# Varying a nanobody against a HigA antidote protein

The target is a HigA family addiction module antidote protein from Pseudomonadota.

Target sequence: MPMHDPPHPGQSLREDILPAINMSISALALHLGYSRGQLSTIINGHAGISAELAYRLELAGLGNARMWLAMQAAYDLWQAEHREHPPIKRLHVSQ

Starting nanobody, numbered sequentially rather than by an antibody scheme: QLQLVESGGGLVQAGGSLRLSCTASGSIVGMGWFRQGPGKEREFVAYIFMFSGLIYYADSVKGRFTISRDNAKNTLYLQMNSLKSEDTAVYYCAAFDLGKPNEEVWGKGTRVTVSS

In silico complex, binder last:
Amino acid sequence: MPMHDPPHPGQSLREDILPAINMSISALALHLGYSRGQLSTIINGHAGISAELAYRLELAGLGNARMWLAMQAAYDLWQAEHREHPPIKRLHVSQ
Amino acid sequence: QLQLVESGGGLVQAGGSLRLSCTASGSIVGMGWFRQGPGKEREFVAYIFMFSGLIYYADSVKGRFTISRDNAKNTLYLQMNSLKSEDTAVYYCAAFDLGKPNEEVWGKGTRVTVSS
Repeated sequence: MPMHDPPHPGQSLREDILPAINMSISALALHLGYSRGQLSTIINGHAGISAELAYRLELAGLGNARMWLAMQAAYDLWQAEHREHPPIKRLHVSQ
Repeated sequence: QLQLVESGGGLVQAGGSLRLSCTASGSIVGMGWFRQGPGKEREFVAYIFMFSGLIYYADSVKGRFTISRDNAKNTLYLQMNSLKSEDTAVYYCAAFDLGKPNEEVWGKGTRVTVSS
């Protein structure tokens, strides 16, 4: 199934990871060294998964850091492509 | 113990199609595909989470590749269409298994070669 609007990676944390490990947001945040508020913001799609969080998730055995970052990048690029921008012209570079 | 077996790789002309499959056993939170091209780092391709059904693609393959699964057989598929030479790589199946300490489980890989 082709993806038109990729879901935020935090959605899989909420819907797959947390239930699978049977942990609350608070408990997972404590384990990763994050505040509940920081993790909640990411899980609800209001902040992105940073390289630091992606690596901490990997250290905890909760996926692969490069997977998390690639998923976040695909989301971010789609969001950037679908909002308004000022006119930007292609640059021509002489050799 | 979770084990992953890939199949379906081969030689194909640019613009062609291939379908990879990966069969797993065990308790799985998510499964996906990674690839490693010549002289490159292993990169994410596509992933599906088993409970929610959420699917993620790398930007480089969206619209051309489709990931799917057969829950009854615990089998993951990657339909690869409109193949380009840049898609030449060893494709690895990977699974997130809570029964495995400290790491994702990986298959041995299947080679895909896209010729011009």

Every structure and outcome here is a computed prediction, not a laboratory measurement.

## 1. S52R

The first change replaced binder S52 with arginine. The serine had hydrogen bonded to target D16 through both its backbone and its side chain.

S52R yielded a far looser predicted binder than the starting design, which was kept. The variant could not be placed on the target with confidence. Arginine might seem a natural partner for aspartate, but its long side chain probably could not reproduce serine's close fit.

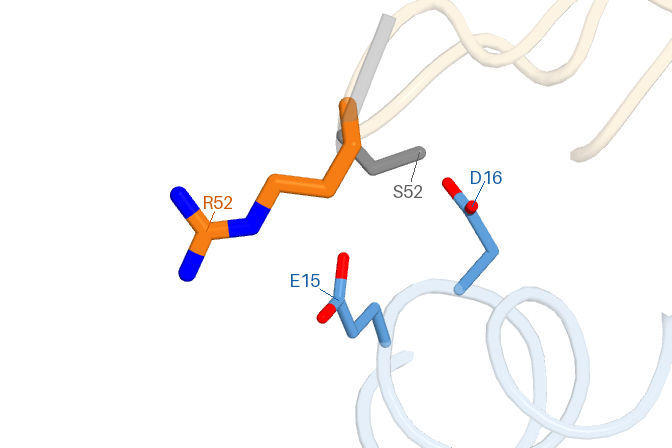
S52R, with the old side chain in gray, the new one in orange, and target E15 and D16 in blue. Dashes in these pictures mark polar contacts in a single prediction; the discussion ignores those that don't recur across predictions.

## 2. Y56W

Binder Y56 lay against target P7, P9, S12 and M71 and hydrogen bonded to the backbone of H8. This design enlarged it to tryptophan.

The variant was predicted to roughly preserve affinity and was not adopted. W56 still touched target P7, P9 and M71, and its hydrogen bond moved to the P7 backbone. Elsewhere, binder F49 reached target W68, while binder V29 lost target D16 and A20, and binder F34 lost target N64. A larger aromatic ring apparently fitted, with no net benefit.

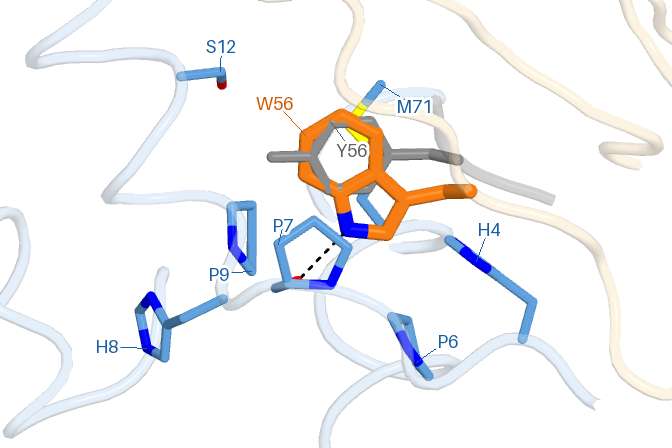
Y56W beside target residues including P7, H8, P9, S12 and M71.

## 3. Y56R

The same tyrosine, resting on the target's P7 to P9 stretch and M71, next became arginine.

Following Y56R, the target was expected to be bound far less well than by the starting design, which stayed in place. No reliable binding arrangement emerged. A flexible, charged side chain was probably a poor substitute for a ring against proline and methionine.

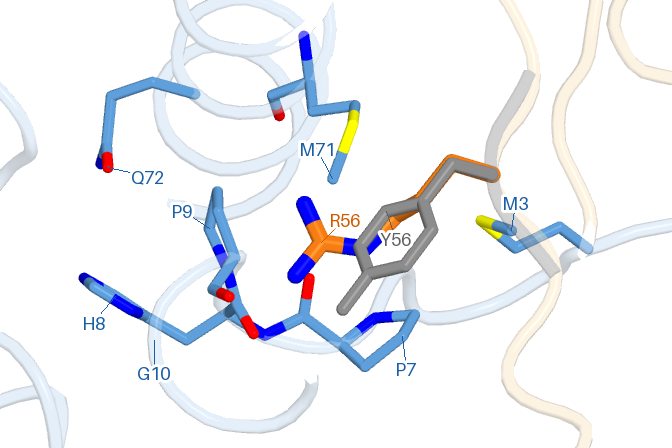
Y56R laid onto the earlier design's pose, near target P7, H8, P9 and M71.

## 4. E103G

Binder E103 had no consistent contact with the target. Changing it to glycine removed both its side chain and its negative charge.

Predicted binding moved upward, making E103G the best design so far and the base for what followed. G103 only grazed target G61, so the contacts do not explain the gain. Glycine may have let the binder's loop settle more comfortably, or losing the charge may have helped.

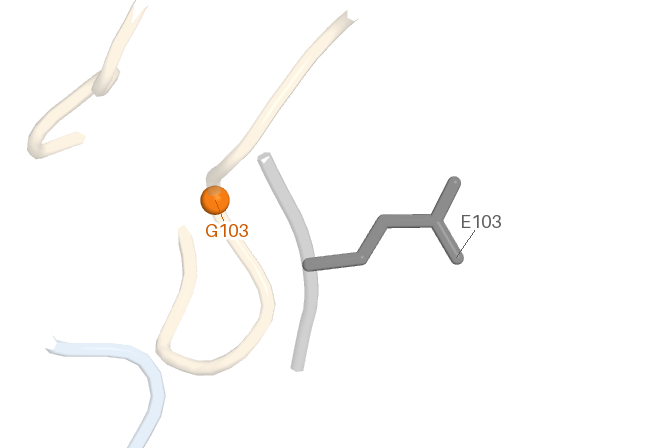
E103G, with the old binder laid onto the new pose and no target residue near enough to draw.

## 5. Y47R

Binder Y47 rested against M67, on a target helix. This design put arginine in its place.

Y47R was predicted to weaken binding greatly and was dropped. The modelled complex was too uncertain to reveal new contacts. Methionine offers a nonpolar surface, which probably suited an aromatic ring much better than a charged group.

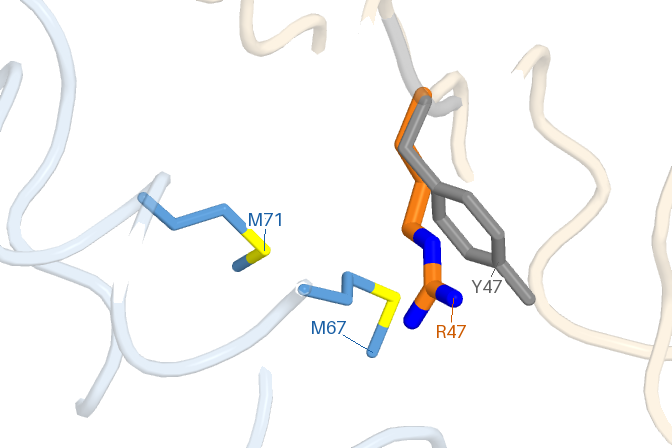
Y47R laid onto the earlier design's pose, with target M67 and M71.

## 6. S52Y

Here binder S52, the hydrogen bonding partner of target D16, became tyrosine, which carries its hydroxyl on a large ring.

Applied to the best design so far, S52Y gave a much looser binder in the prediction and was set aside. Y52 leaned on target E15 and kept the backbone bond to D16, but the side chain bond disappeared. Binder V29 also lost target D16, and binder F34 lost target N64. The hydroxyl likely sat too far out to do serine's job.

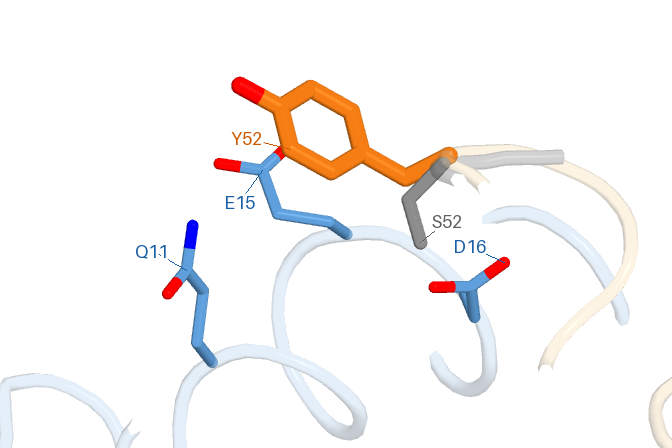
S52Y with target Q11, E15 and D16.

## 7. S52L

Leucine came next at binder position 52, putting a branched nonpolar group where serine had bonded to target D16.

The prediction classed S52L as strongly affinity-lowering, and it was not kept. L52 touched target E15 but made no hydrogen bond to D16, and binder V29 came away from target D16 and A20. Together with arginine and tyrosine, this suggested that the site needs a small side chain able to hydrogen bond at short range.

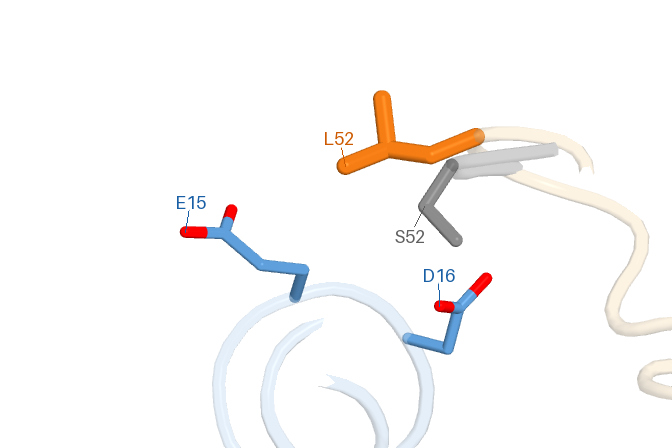
S52L beside target E15 and D16.

## 8. Y56M

This design exchanged binder Y56 for methionine, removing the ring that met target P7, P9, S12 and M71.

With Y56M, the nanobody was expected to hold the target far more weakly than the best design so far, so tyrosine stayed. No dependable pose was found. Since methionine is uncharged and nonpolar, the result suggested that hydrophobic character alone was not enough here.

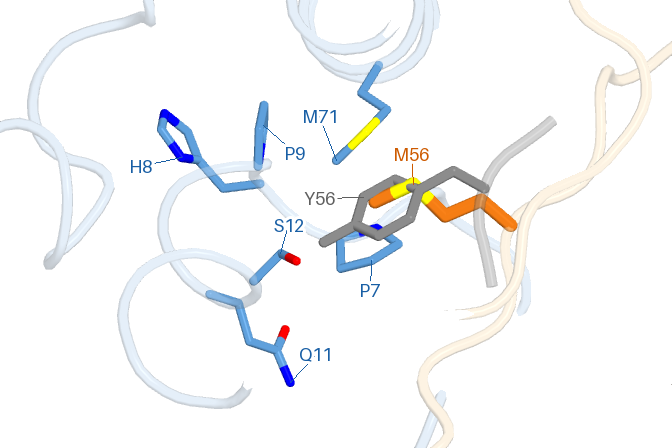
Y56M among target P7, H8, P9, Q11, S12 and M71.

## 9. Y56F

Changing binder Y56 to phenylalanine removed only the hydroxyl from a residue that had hydrogen bonded to the backbone of target H8.

Computed binding showed no clear movement, and the change was not carried forward. F56 lost that bond but still covered target P7, P9, S12 and M71. Binder Y47 gained contact with target M71, while binder D59 lost target L77. The ring therefore seemed to matter much more than the hydrogen bond.

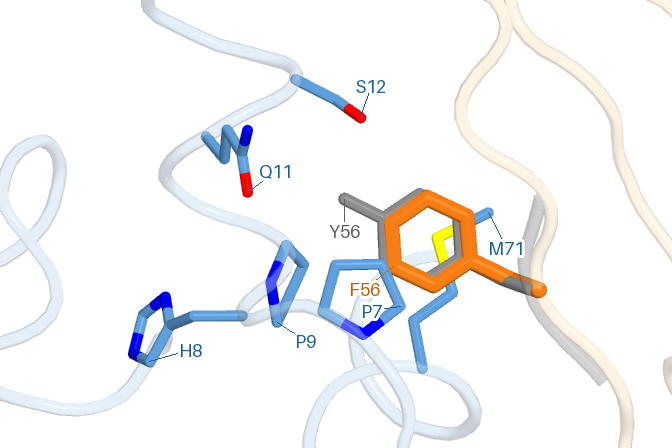
Y56F with target P7, H8, P9, Q11, S12 and M71.

## 10. E104Q

In the best design so far, binder E104 only brushed target N64. Glutamine offered a similar shape without the charge.

E104Q was predicted to leave binding about the same, and glutamate was retained. Q104 made light contact with target G63, N64 and M67. With such glancing interactions, the charge probably counted for little.

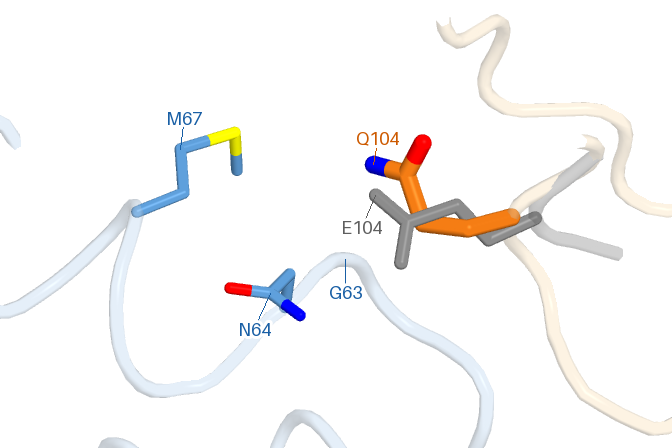
E104Q near target G63, N64 and M67.

## 11. Y47F

Binder Y47, which sat against target M67, became phenylalanine.

The change yielded a binder modelled as roughly equivalent to the best design so far, and it was not adopted. F47 kept the M67 contact. Binder F96 also reached target M67, while binder V29 lost target A20. Read alongside Y47R, this suggested that the ring was useful and its hydroxyl optional.

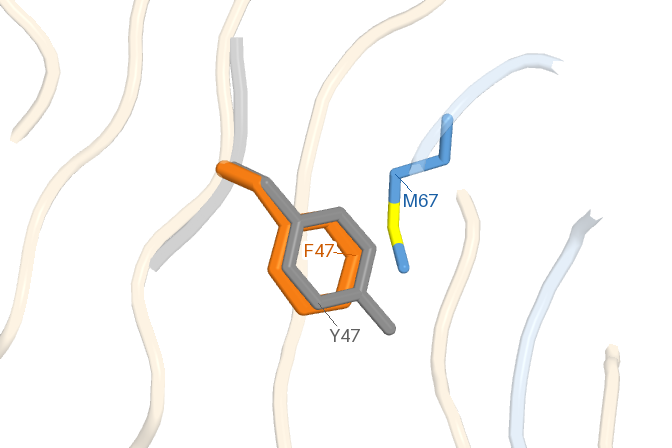
Y47F beside target M67.

## 12. I55V

Binder I55 made only faint contact with target H4 and P7. Valine shortened it by one carbon.

I55V came out as affinity-preserving in the prediction, and isoleucine stayed. V55 still skimmed target P7 but no longer reached H4. This side chain was probably too peripheral for a small trim to matter.

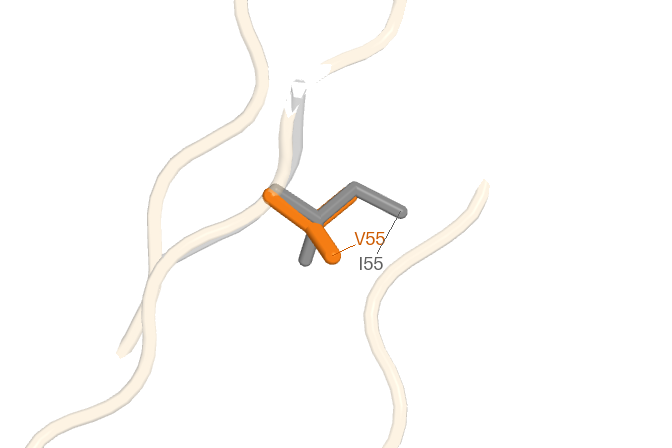
I55V, with no target residue close enough to appear.

## 13. F51R

Binder F51 lay against target D16 and also made a backbone hydrogen bond to it. This design replaced it with arginine.

Following F51R, the target was predicted to be bound better than by the best design so far, and the change was kept alongside E103G. R51 retained the backbone bond to target D16, added a hydrogen bond to the E15 backbone and rested on P19. Binder Y56 also gained packing against target H8. A long, positively charged hydrogen bond donor plausibly suited this acidic stretch better than a nonpolar ring, although no salt bridge appeared for R51.

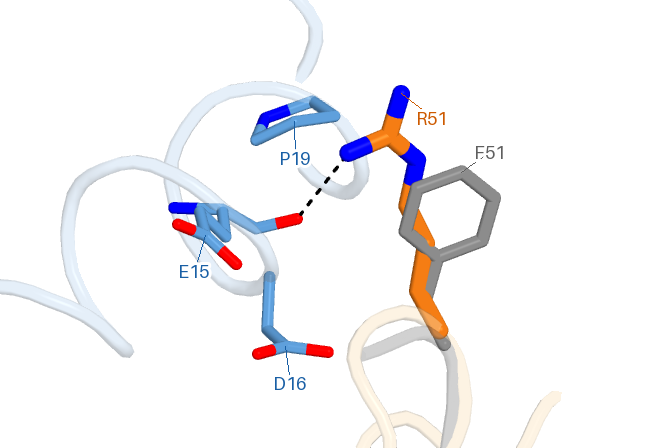
F51R with target E15, D16 and P19.

## 14. F96I

Binder F96 contacted I17 on a target helix, and G61 and L62 in a target loop. It was changed to the smaller, branched isoleucine.

The direction of predicted binding was upward, and F96I joined E103G and F51R in the best design so far. I96 settled against target L62 and G63, giving up I17 and G61. A compact side chain may have fitted the loop more easily, though the contacts alone do not establish why it helped.

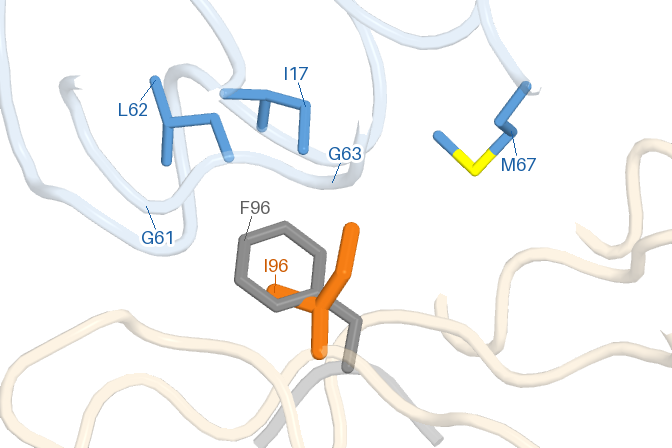
F96I among target I17, G61, L62, G63 and M67.

## 15. Y56M

Methionine was tried again at binder position 56 in the updated nanobody. Here the tyrosine touched target P7, H8, P9, S12 and M71 and bonded to the H8 backbone.

Y56M was predicted to weaken binding sharply and was discarded. M56 held on to only target P7 and M71. Binder F44 also lost target M71, and binder E104 lost target G63. A slender chain apparently could not cover the surface that a flat ring did.

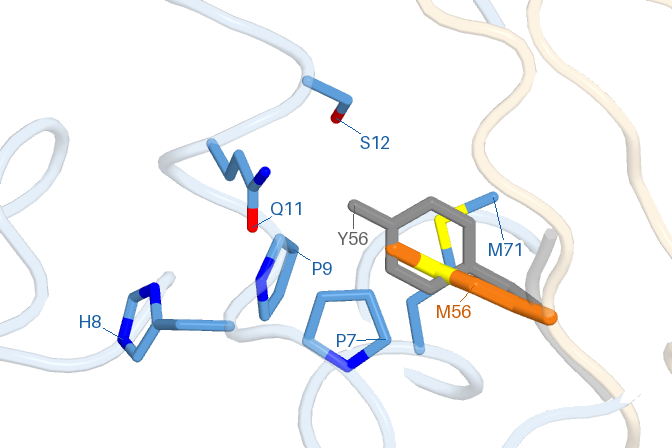
Y56M beside target P7, H8, P9, Q11, S12 and M71.

## 16. L98V

Binder L98 nestled against target A20 and I21. This design shortened it to valine.

L98V gave a binder computed to be about level with the best design so far, so leucine remained. V98 reached the same target residues, suggesting that this nonpolar patch accepts either side chain.

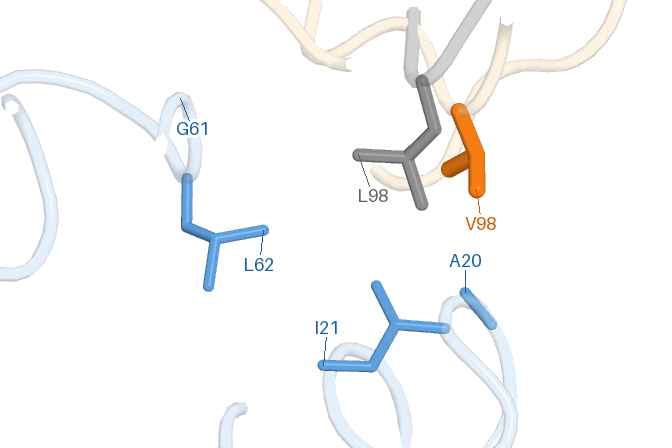
L98V with target A20, I21, G61 and L62.

## What this target wants from a binder

The best design overall combined F51R, F96I and E103G. It was predicted to bind far better than the starting nanobody, with a confidently modelled interface.

Final sequence: QLQLVESGGGLVQAGGSLRLSCTASGSIVGMGWFRQGPGKEREFVAYIFMRSGLIYYADSVKGRFTISRDNAKNTLYLQMNSLKSEDTAVYYCAAIDLGKPNGEVWGKGTRVTVSS

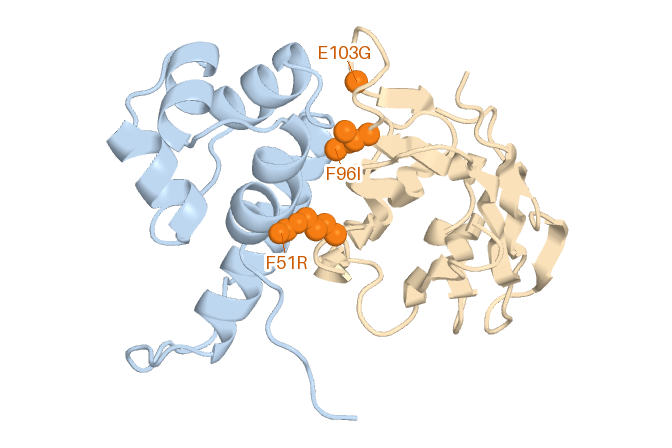
The final complex, with the target in pale blue, the binder in pale orange, and the changes F51R, F96I and E103G marked by orange spheres.

The predictions favor an aromatic ring at binder position 56, spread over target P7, P9, S12 and M71, and another at position 47, against target M67. Tyrosine or phenylalanine served at both, as did tryptophan at 56. At target E15 and D16, they favor a small hydrogen bonding serine at binder position 52 and a long arginine next door at 51.

Nonpolar side chains complete the tested contacts: isoleucine over phenylalanine at binder position 96, against target L62 and G63, and leucine or valine at 98, against target A20 and I21. Glycine is favored over glutamate at binder position 103, while 55 and 104 tolerated conservative changes. Binder V29, F34, F44, F49 and L54 also lined the modelled interface, and binder E41 formed a salt bridge with target R66, but none of these was varied.

The changes to avoid, according to the predictions, are bulky residues at binder position 52, arginine at 47, and loss of the ring at 56.